# Nanobody swaps against a bacterial O-acetyl-ADP-ribose deacetylase

The starting design is a 117-residue nanobody (VHH) that rests against its target, a bacterial O-acetyl-ADP-ribose deacetylase, mainly through CDR2 and CDR3.

Target sequence: MSTPLLTVEAGGAHIDLLIGDITTLDVDAIVNAANRTLLGGGGVDGAIHRAAGPELKMECETLGGCEPGDAKITSGYRLKAGHVIHAVGPIWRGARVDDTERPKEELLLASCYRVSLMLAAQNGLTSIAFPAISTGAYAFPPQRAARIACGTVVSELSAKPLGLTRVVLCCFTAQSAQCHVEALAEMGLA

Starting design: QLQLVESGGGLVQAGGSMRLSCAASGSISNDVMGWHRQAPGKQRELVAAIIGGVTNYDDSVKGRFTISRDNTKNTVYLQMNSLKVEDTAVYYCARILADVPGDWHYWGQGTQVTVSS

Co-folded model of the target and the binder:
Amino acid sequence: MSTPLLTVEAGGAHIDLLIGDITTLDVDAIVNAANRTLLGGGGVDGAIHRAAGPELKMECETLGGCEPGDAKITSGYRLKAGHVIHAVGPIWRGARVDDTERPKEELLLASCYRVSLMLAAQNGLTSIAFPAISTGAYAFPPQRAARIACGTVVSELSAKPLGLTRVVLCCFTAQSAQCHVEALAEMGLA
Amino acid sequence: QLQLVESGGGLVQAGGSMRLSCAASGSISNDVMGWHRQAPGKQRELVAAIIGGVTNYDDSVKGRFTISRDNTKNTVYLQMNSLKVEDTAVYYCARILADVPGDWHYWGQGTQVTVSS
């Protein structure tokens, strides 16, 4: 059982930072770093599909895919988590020349966290765990991604009651965990 | 093989203080370092962790214990103040390697802390 390395509070919920295997967590929903097909892949996506069993893919086949920045919810099947929220993160393409506005990828990543929290709330769930979305093959810079993840989760929990009492930021490595710790510290929460 | 060696444990009267040290082989500057304890008949529990410049503590020790590290000496410390009988346990130093998946990859052999009333 992974013990949180750090717990902070926002909007009446605990935000737990831990290093571990998201497929083992006892939460109402885990978020999958999915691709647009929703039909599995490598990394955490592959691990979730393997741990949930083949019925997960069969349900995902009925969903018709999902666009970047959006998410869809399914049963968790063989997982401890009762649900999987399949969020499709952006592929990082970098800041554009002469663009002073926030990169589109950052807006899409924030949307993944926001939509996932909304889906959990709409389904009456009280706990959710996030992986580090888009920081693997999609190449989102880990520090930027952690700031967006922490910023979006804190902002959404603080803005209105969602019924969530626990949000887990589940990191695969200590390097990823440090990025999230630094993001929380910049916000005055750690 | 990476090693962690705890020292500084022993017998102390309730209300007293004690400082544990953990000498690590190899650099710890990018690692997560932590102290765990295991009281008789209980499961091992995380007491304190240090991640970069941020520290976190179990509620039962918050305000009484302080984790710190000296990266130039590859040493982690646990300063324990206002000790209580319920703090009696074997204390273990542990590390999570920065670039290796998973948590708590290496553990020390432990040091006994006994708090008498």

Numbering is sequential along each chain and follows no antibody scheme. CDR2 reaches from the target's N-terminal strand, at L5 and L6, to a helix carrying Q178 and V181. CDR3 covers target L5 and I19 and forms backbone hydrogen bonds with target F172 and Q175.

All structures and effects on binding are a model's presumably reasonable guesses, not measurements. Each design makes swaps in the best nanobody so far, called the baseline, and is compared with it.

## A49V, V100N and W104L

Binder W104 packs against target L5, while binder A49 and V100 only graze target L5 and T173, respectively. With A49V, V100N and W104L together, predicted binding is far weaker. No reliable pose emerges, and the baseline stays. Losing the large ring over L5 may matter, but the swaps cannot be judged separately.

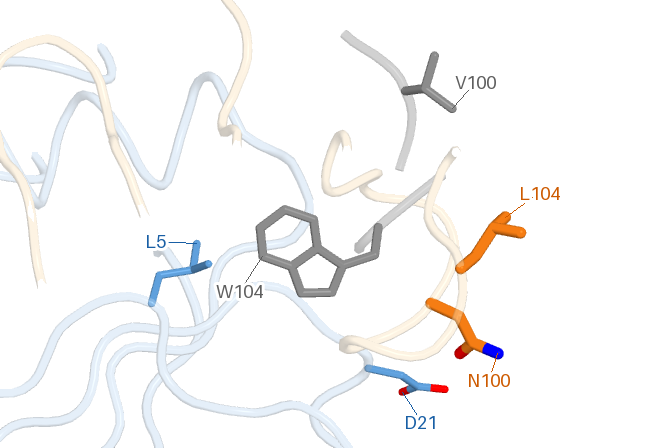
V100N and W104L, overlaid on the earlier pose near target L5 and D21, with old side chains gray, new ones orange and target residues blue. These views use one predicted model apiece and draw its polar contacts as dashes; the description keeps to bonds found in a majority of the models.

## N56S and G102E

Binder N56 lies against target L5 and L6 and hydrogen-bonds to the L5 backbone, and binder G102 pairs its backbone with that of target F172. Combining N56S with G102E is expected to hurt badly. The nanobody can no longer be placed with confidence. Serine may be too short to reach the strand, or glutamate may not fit where glycine sits.

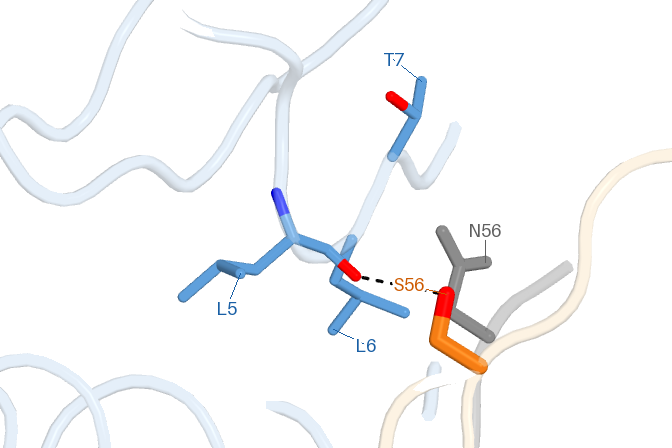
N56S beside target L5, L6 and T7.

## V100T

V100T puts a hydroxyl on a CDR3 side chain that only brushes target T173. Predicted affinity is about the same, and the swap is not kept. Threonine skims target F172 and T173, which suggests that a similar shape does equally well at this peripheral position.

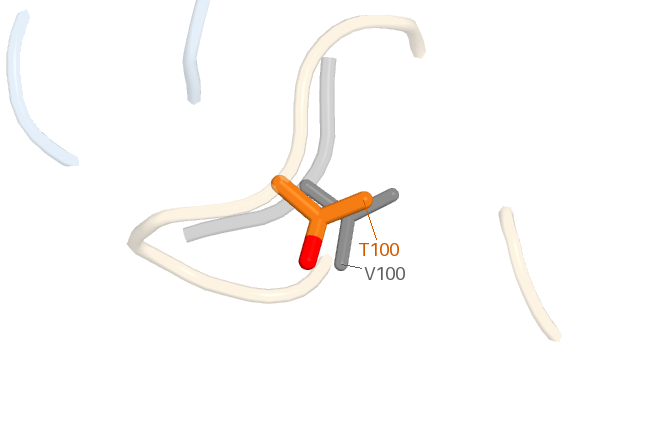
V100T, with no target residue close enough to be drawn.

## G52Y

G52Y adds an aromatic ring in CDR2, where glycine hardly reaches target Q178. The modelled interface deteriorates, so glycine stays. Tyrosine does pack against target Q178 and E182, and binder N56 gains a bond to the target P4 backbone. However, binder I51 shifts from target L5 to A177, and binder I96 also loses L5. The ring may cost more in rearrangement than it adds in contact.

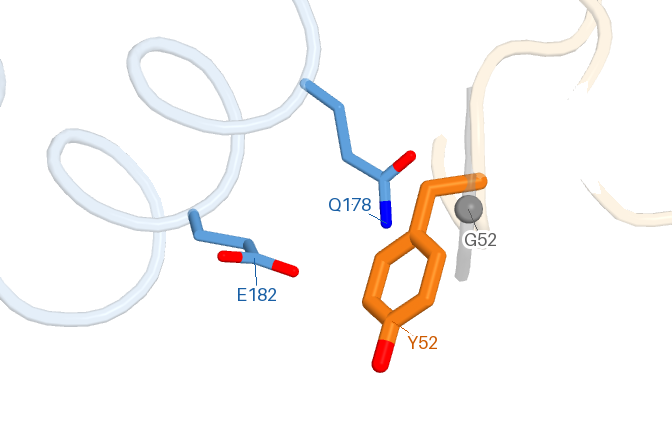
G52Y beside target Q178 and E182.

## A98I

A98I enlarges a CDR3 residue whose backbone hydrogen-bonds to that of target Q175. Predicted binding is essentially unchanged, and the baseline stands. Isoleucine keeps the bond and adds packing on target A174 and Q175, so the backbone probably matters more here than side-chain contact does.

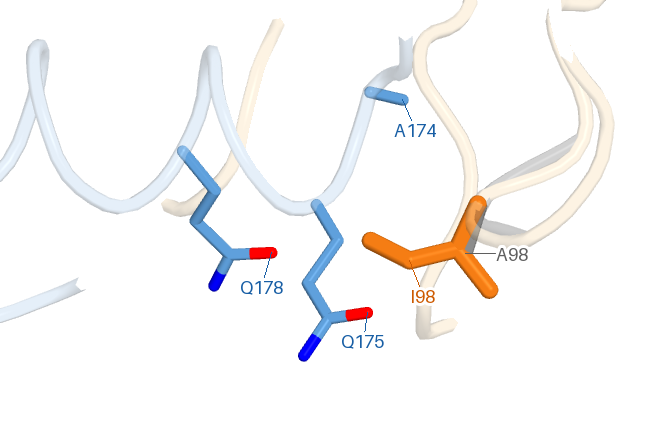
A98I beside target A174, Q175 and Q178.

## A49V, G102F and D103I

This design combines A49V, at the fringe of target L5, with G102F and D103I. Binder G102 bonds to the target F172 backbone, and binder D103 rests on target I19. Predicted affinity falls sharply. There is no dependable pose to inspect, though two bulky hydrophobic neighbours could plausibly distort this part of CDR3.

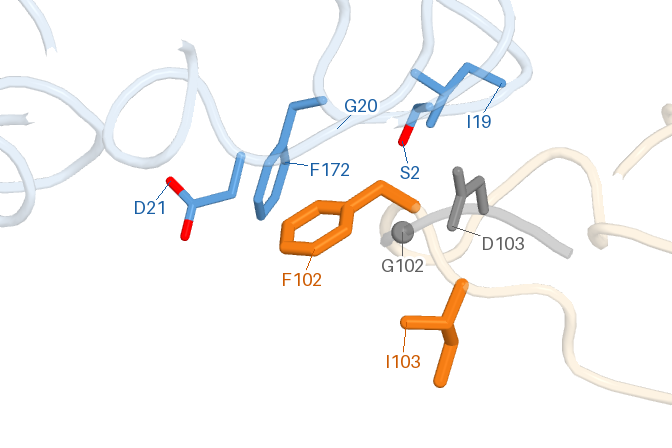
G102F and D103I among target S2, I19, G20, D21 and F172.

## G102V

G102V changes only the glycine that pairs with the backbone of target F172. It is predicted to impair binding severely, leaving no convincing pose. Glycine fits tight spaces and adopts backbone angles that a branched residue resists, and either property may be needed here. The loss of glycine could also be enough to explain the designs containing G102E and G102F.

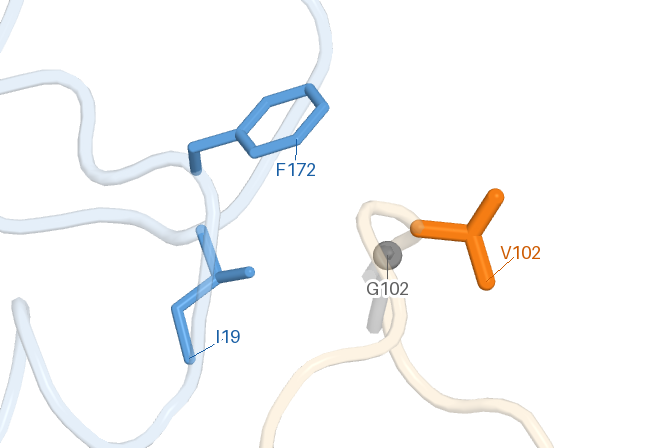
G102V beside target I19 and F172.

## I96W, L97M and D103G

I96W, L97M and D103G all alter CDR3. Binder I96 sits against target L5, I19 and A174, binder L97 grazes target A174, and binder D103 contacts target I19. The modelled interface deteriorates drastically, and the nanobody's placement becomes uncertain. Tryptophan may overfill the space at 96, or an extra glycine may loosen the loop, but neither idea is tested alone.

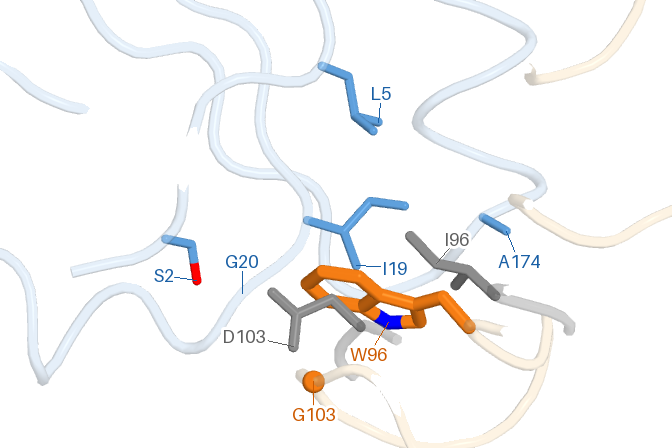
I96W and D103G among target S2, L5, I19, G20 and A174.

## A98W and D99T

A98W and D99T change neighbours that face target Q175, which binder A98 holds by a backbone hydrogen bond and binder D99 scarcely meets. Predicted binding is stronger, and both swaps enter the baseline.

Binder W98 bonds to the backbones of target A174 and Q175 and packs against them and Q178. Binder T99 only skims target T173 and Q175. Elsewhere, binder I51 trades target L5 for A177, and binder V54 leaves target A190. The gain could come from the ring, the closer backbone pairing or the removal of a negative charge.

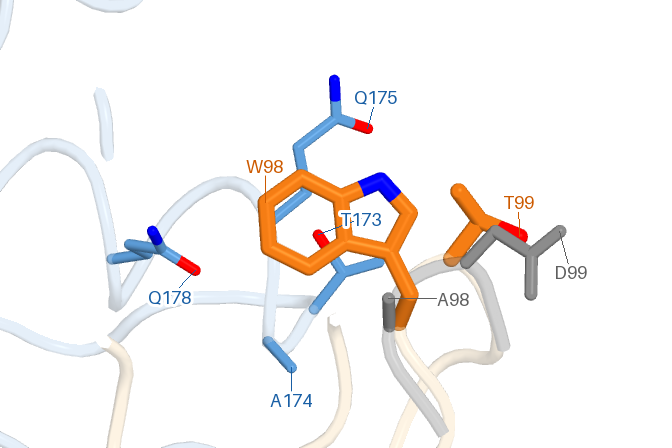
A98W and D99T beside target T173, A174, Q175 and Q178.

## P101F and G102Y

P101F and G102Y replace the residues that hold target F172, proline by packing and glycine through its backbone. Against the new baseline, predicted affinity falls steeply, and no trustworthy pose remains. Proline followed by glycine often forms a tight turn, which two aromatic residues probably cannot reproduce.

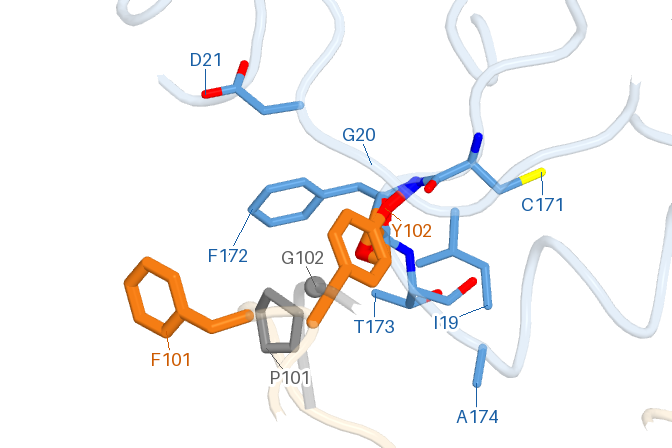
P101F and G102Y among target I19, G20, D21, C171, F172, T173 and A174.

## N56H

N56H replaces the asparagine that touches target L5 and L6 and bonds to the L5 backbone. The swap is expected to hurt and is dropped. Histidine preserves the packing but loses the hydrogen bond, while binder V54 regains target A190. An amide seems better shaped than the ring to meet the exposed backbone of this strand.

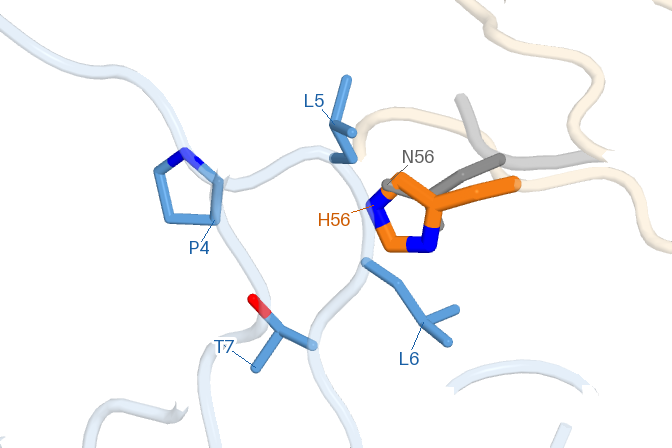
N56H beside target P4, L5, L6 and T7.

## W98Q and V100Y

W98Q removes the ring lying on target A174, Q175 and Q178, and V100Y enlarges a residue at the edge of target F172 and T173. Predicted binding is weaker, so neither is kept. Binder Q98 retains the backbone bonds but packs only on target Q175, and tyrosine gains no firm contact. Either a flexible polar side chain at 98 or unused bulk at 100 could be responsible.

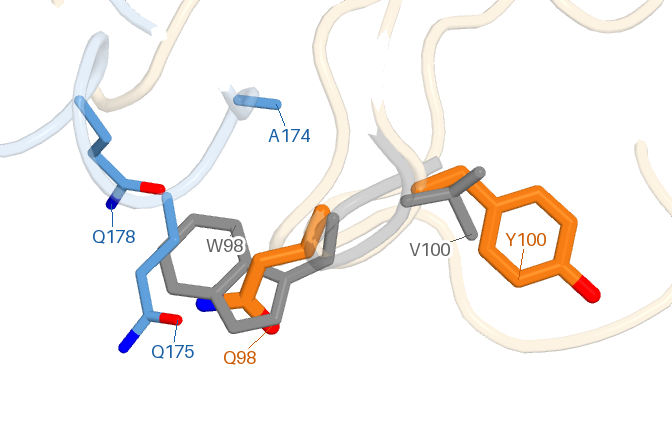
W98Q and V100Y with target A174, Q175 and Q178.

## N30D

N30D puts a negative charge in CDR1, where asparagine lightly touches target Q178. Predicted affinity falls, and asparagine stays. Aspartate makes no steady contact with the target. The charge or the missing amide may be unfavorable, but such a faint contact explains little.

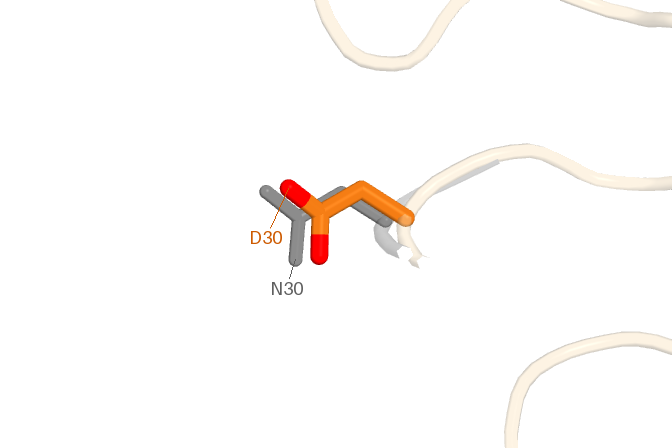
N30D, with no target residue near enough to be shown.

## D103F

D103F exchanges the aspartate resting on target I19 for a large hydrophobic ring. This is predicted to impair binding greatly, and the complex has no reliable arrangement. Although I19 is itself hydrophobic, the space beside it may be too small for phenylalanine.

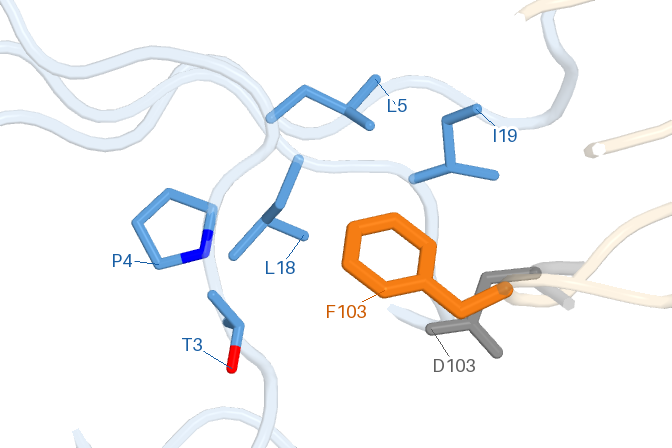
D103F among target T3, P4, L5, L18 and I19.

## W98A

W98A restores the original alanine, giving up tryptophan's packing on target A174, Q175 and Q178. The modelled interface improves, and this design becomes the baseline.

Alanine keeps the backbone bonds to target A174 and Q175. Binder I51 returns from target A177 to L5, and binder I96 picks up target A174. Only D99T now separates the baseline from the start, so that swap is expected to help on its own. Since threonine makes little contact, it may act by shaping the loop or by removing a charge.

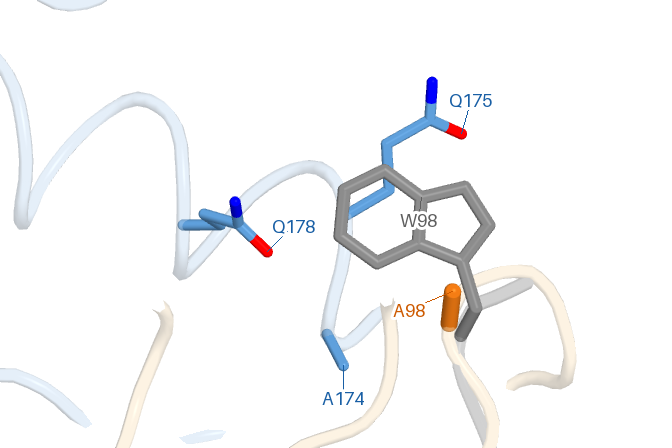
W98A beside target A174, Q175 and Q178.

## A49V, G52I and D103T

A49V and G52I enlarge CDR2 residues that just reach target L5 and Q178, respectively. D103T replaces an aspartate that, in this baseline, contacts target I19 and hydrogen-bonds to target S2. Predicted affinity rises, and all three swaps are carried forward.

Binder V49 now packs against target L5, binder I52 lies across target Q178, V181 and E182, and binder T103 stays on target I19. New hydrogen bonds run from the backbones of binder N30 and L46 to target Q178 and T3, respectively. Binder V32 and I51 leave target L5, with I51 gaining target A177, and binder N56 loses its bond to the L5 backbone.

Medium-sized branched side chains plausibly fill gaps along the strand and helix, though no single swap can take the credit. A49V also appears in two designs with far weaker predicted binding, which suggests that its companions were the problem there.

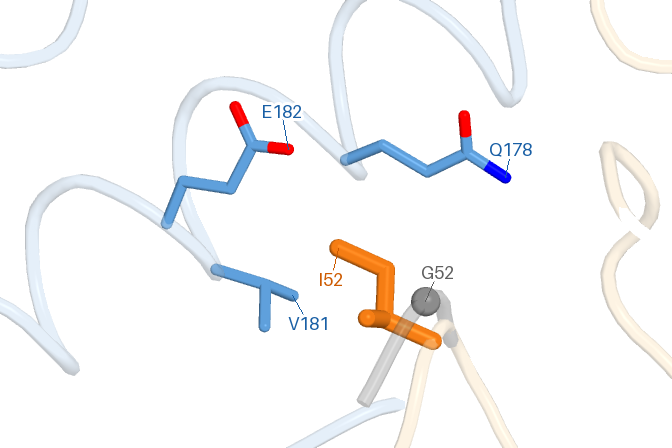
G52I beside target Q178, V181 and E182.

## I51S, D58S and A98E

Binder I51 packs against target A177, Q178 and V181, binder D58 hydrogen-bonds to target T3, and binder A98 pairs with the backbones of target A174 and Q175. Together, I51S, D58S and A98E are expected to hurt severely, and the baseline holds. No credible pose results. Lost hydrophobic cover on the helix is one possible cause, alongside the shorter side chain at 58 and the new charge at 98.

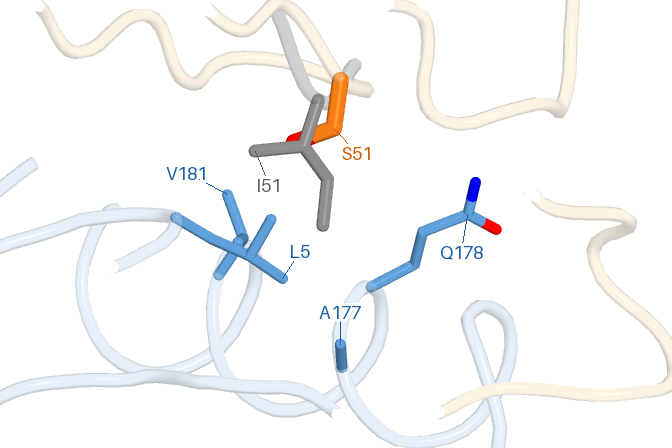
I51S, overlaid on the earlier pose near target L5, A177, Q178 and V181.

## V49K and I52H

V49K replaces the valine on target L5, and I52H replaces the isoleucine on target Q178, V181 and E182. Predicted binding is much weaker, with no clear placement for the nanobody, and neither swap is kept. Burying a lysine charge against leucine is probably costly, and histidine may fit the helix less well, but their effects are not separated.

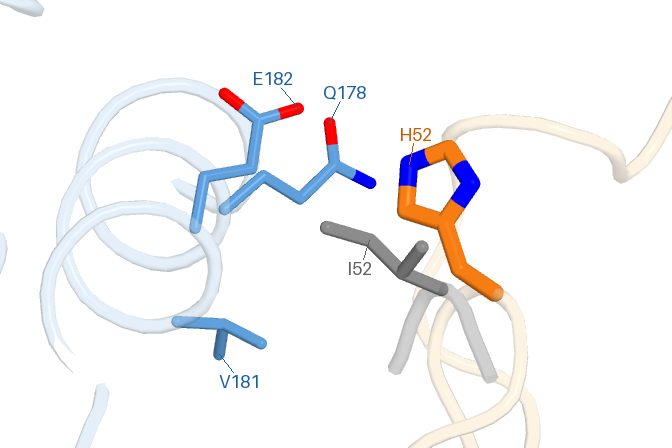
I52H, overlaid on the earlier pose near target Q178, V181 and E182.

## The design with A49V, G52I, D99T and D103T

The best design overall carries A49V, G52I, D99T and D103T. Its predicted binding is far stronger than that of the start, although confidence in the modelled interface is only moderate.

Final design: QLQLVESGGGLVQAGGSMRLSCAASGSISNDVMGWHRQAPGKQRELVAVIIIGVTNYDDSVKGRFTISRDNTKNTVYLQMNSLKVEDTAVYYCARILATVPGTWHYWGQGTQVTVSS

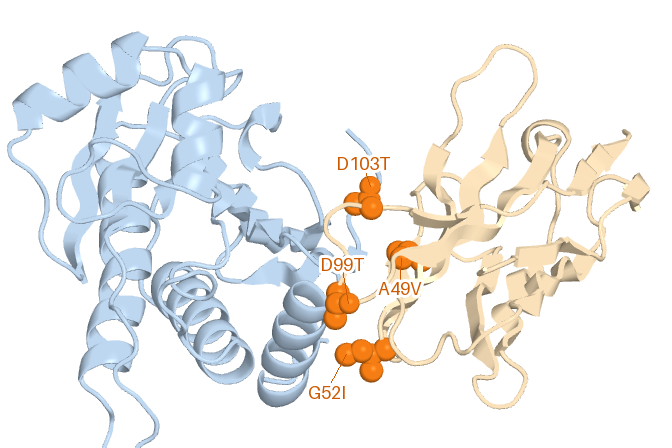
The whole final complex, with the target pale blue, the binder pale orange and the side chains that differ from the start as orange spheres.

## What this target wants from a binder

In CDR2, the predictions favor medium-sized aliphatic side chains. Binder V49 covers target L5, while binder I51, I52 and V54 gather around target V181 on the helix. Polar groups secure the target's N-terminal segment: binder D58 and the L46 backbone bond to target T3, and binder N56, preferred over histidine, bonds to the target P4 backbone in the final design.

In CDR3, the predictions favor backbone pairing and compact side chains. Alanine suffices at 98 to pair with target A174 and Q175, and threonine is preferred to aspartate at 99. Binder P101 and G102 hold target F172, while binder I96 and T103 cover target I19.

The clearest things to avoid are replacing binder G102 and putting phenylalanine at 103. Tyrosine at 52 and aspartate at 30 are also predicted to impair binding, and extra bulk at 98 adds contact without any expected benefit.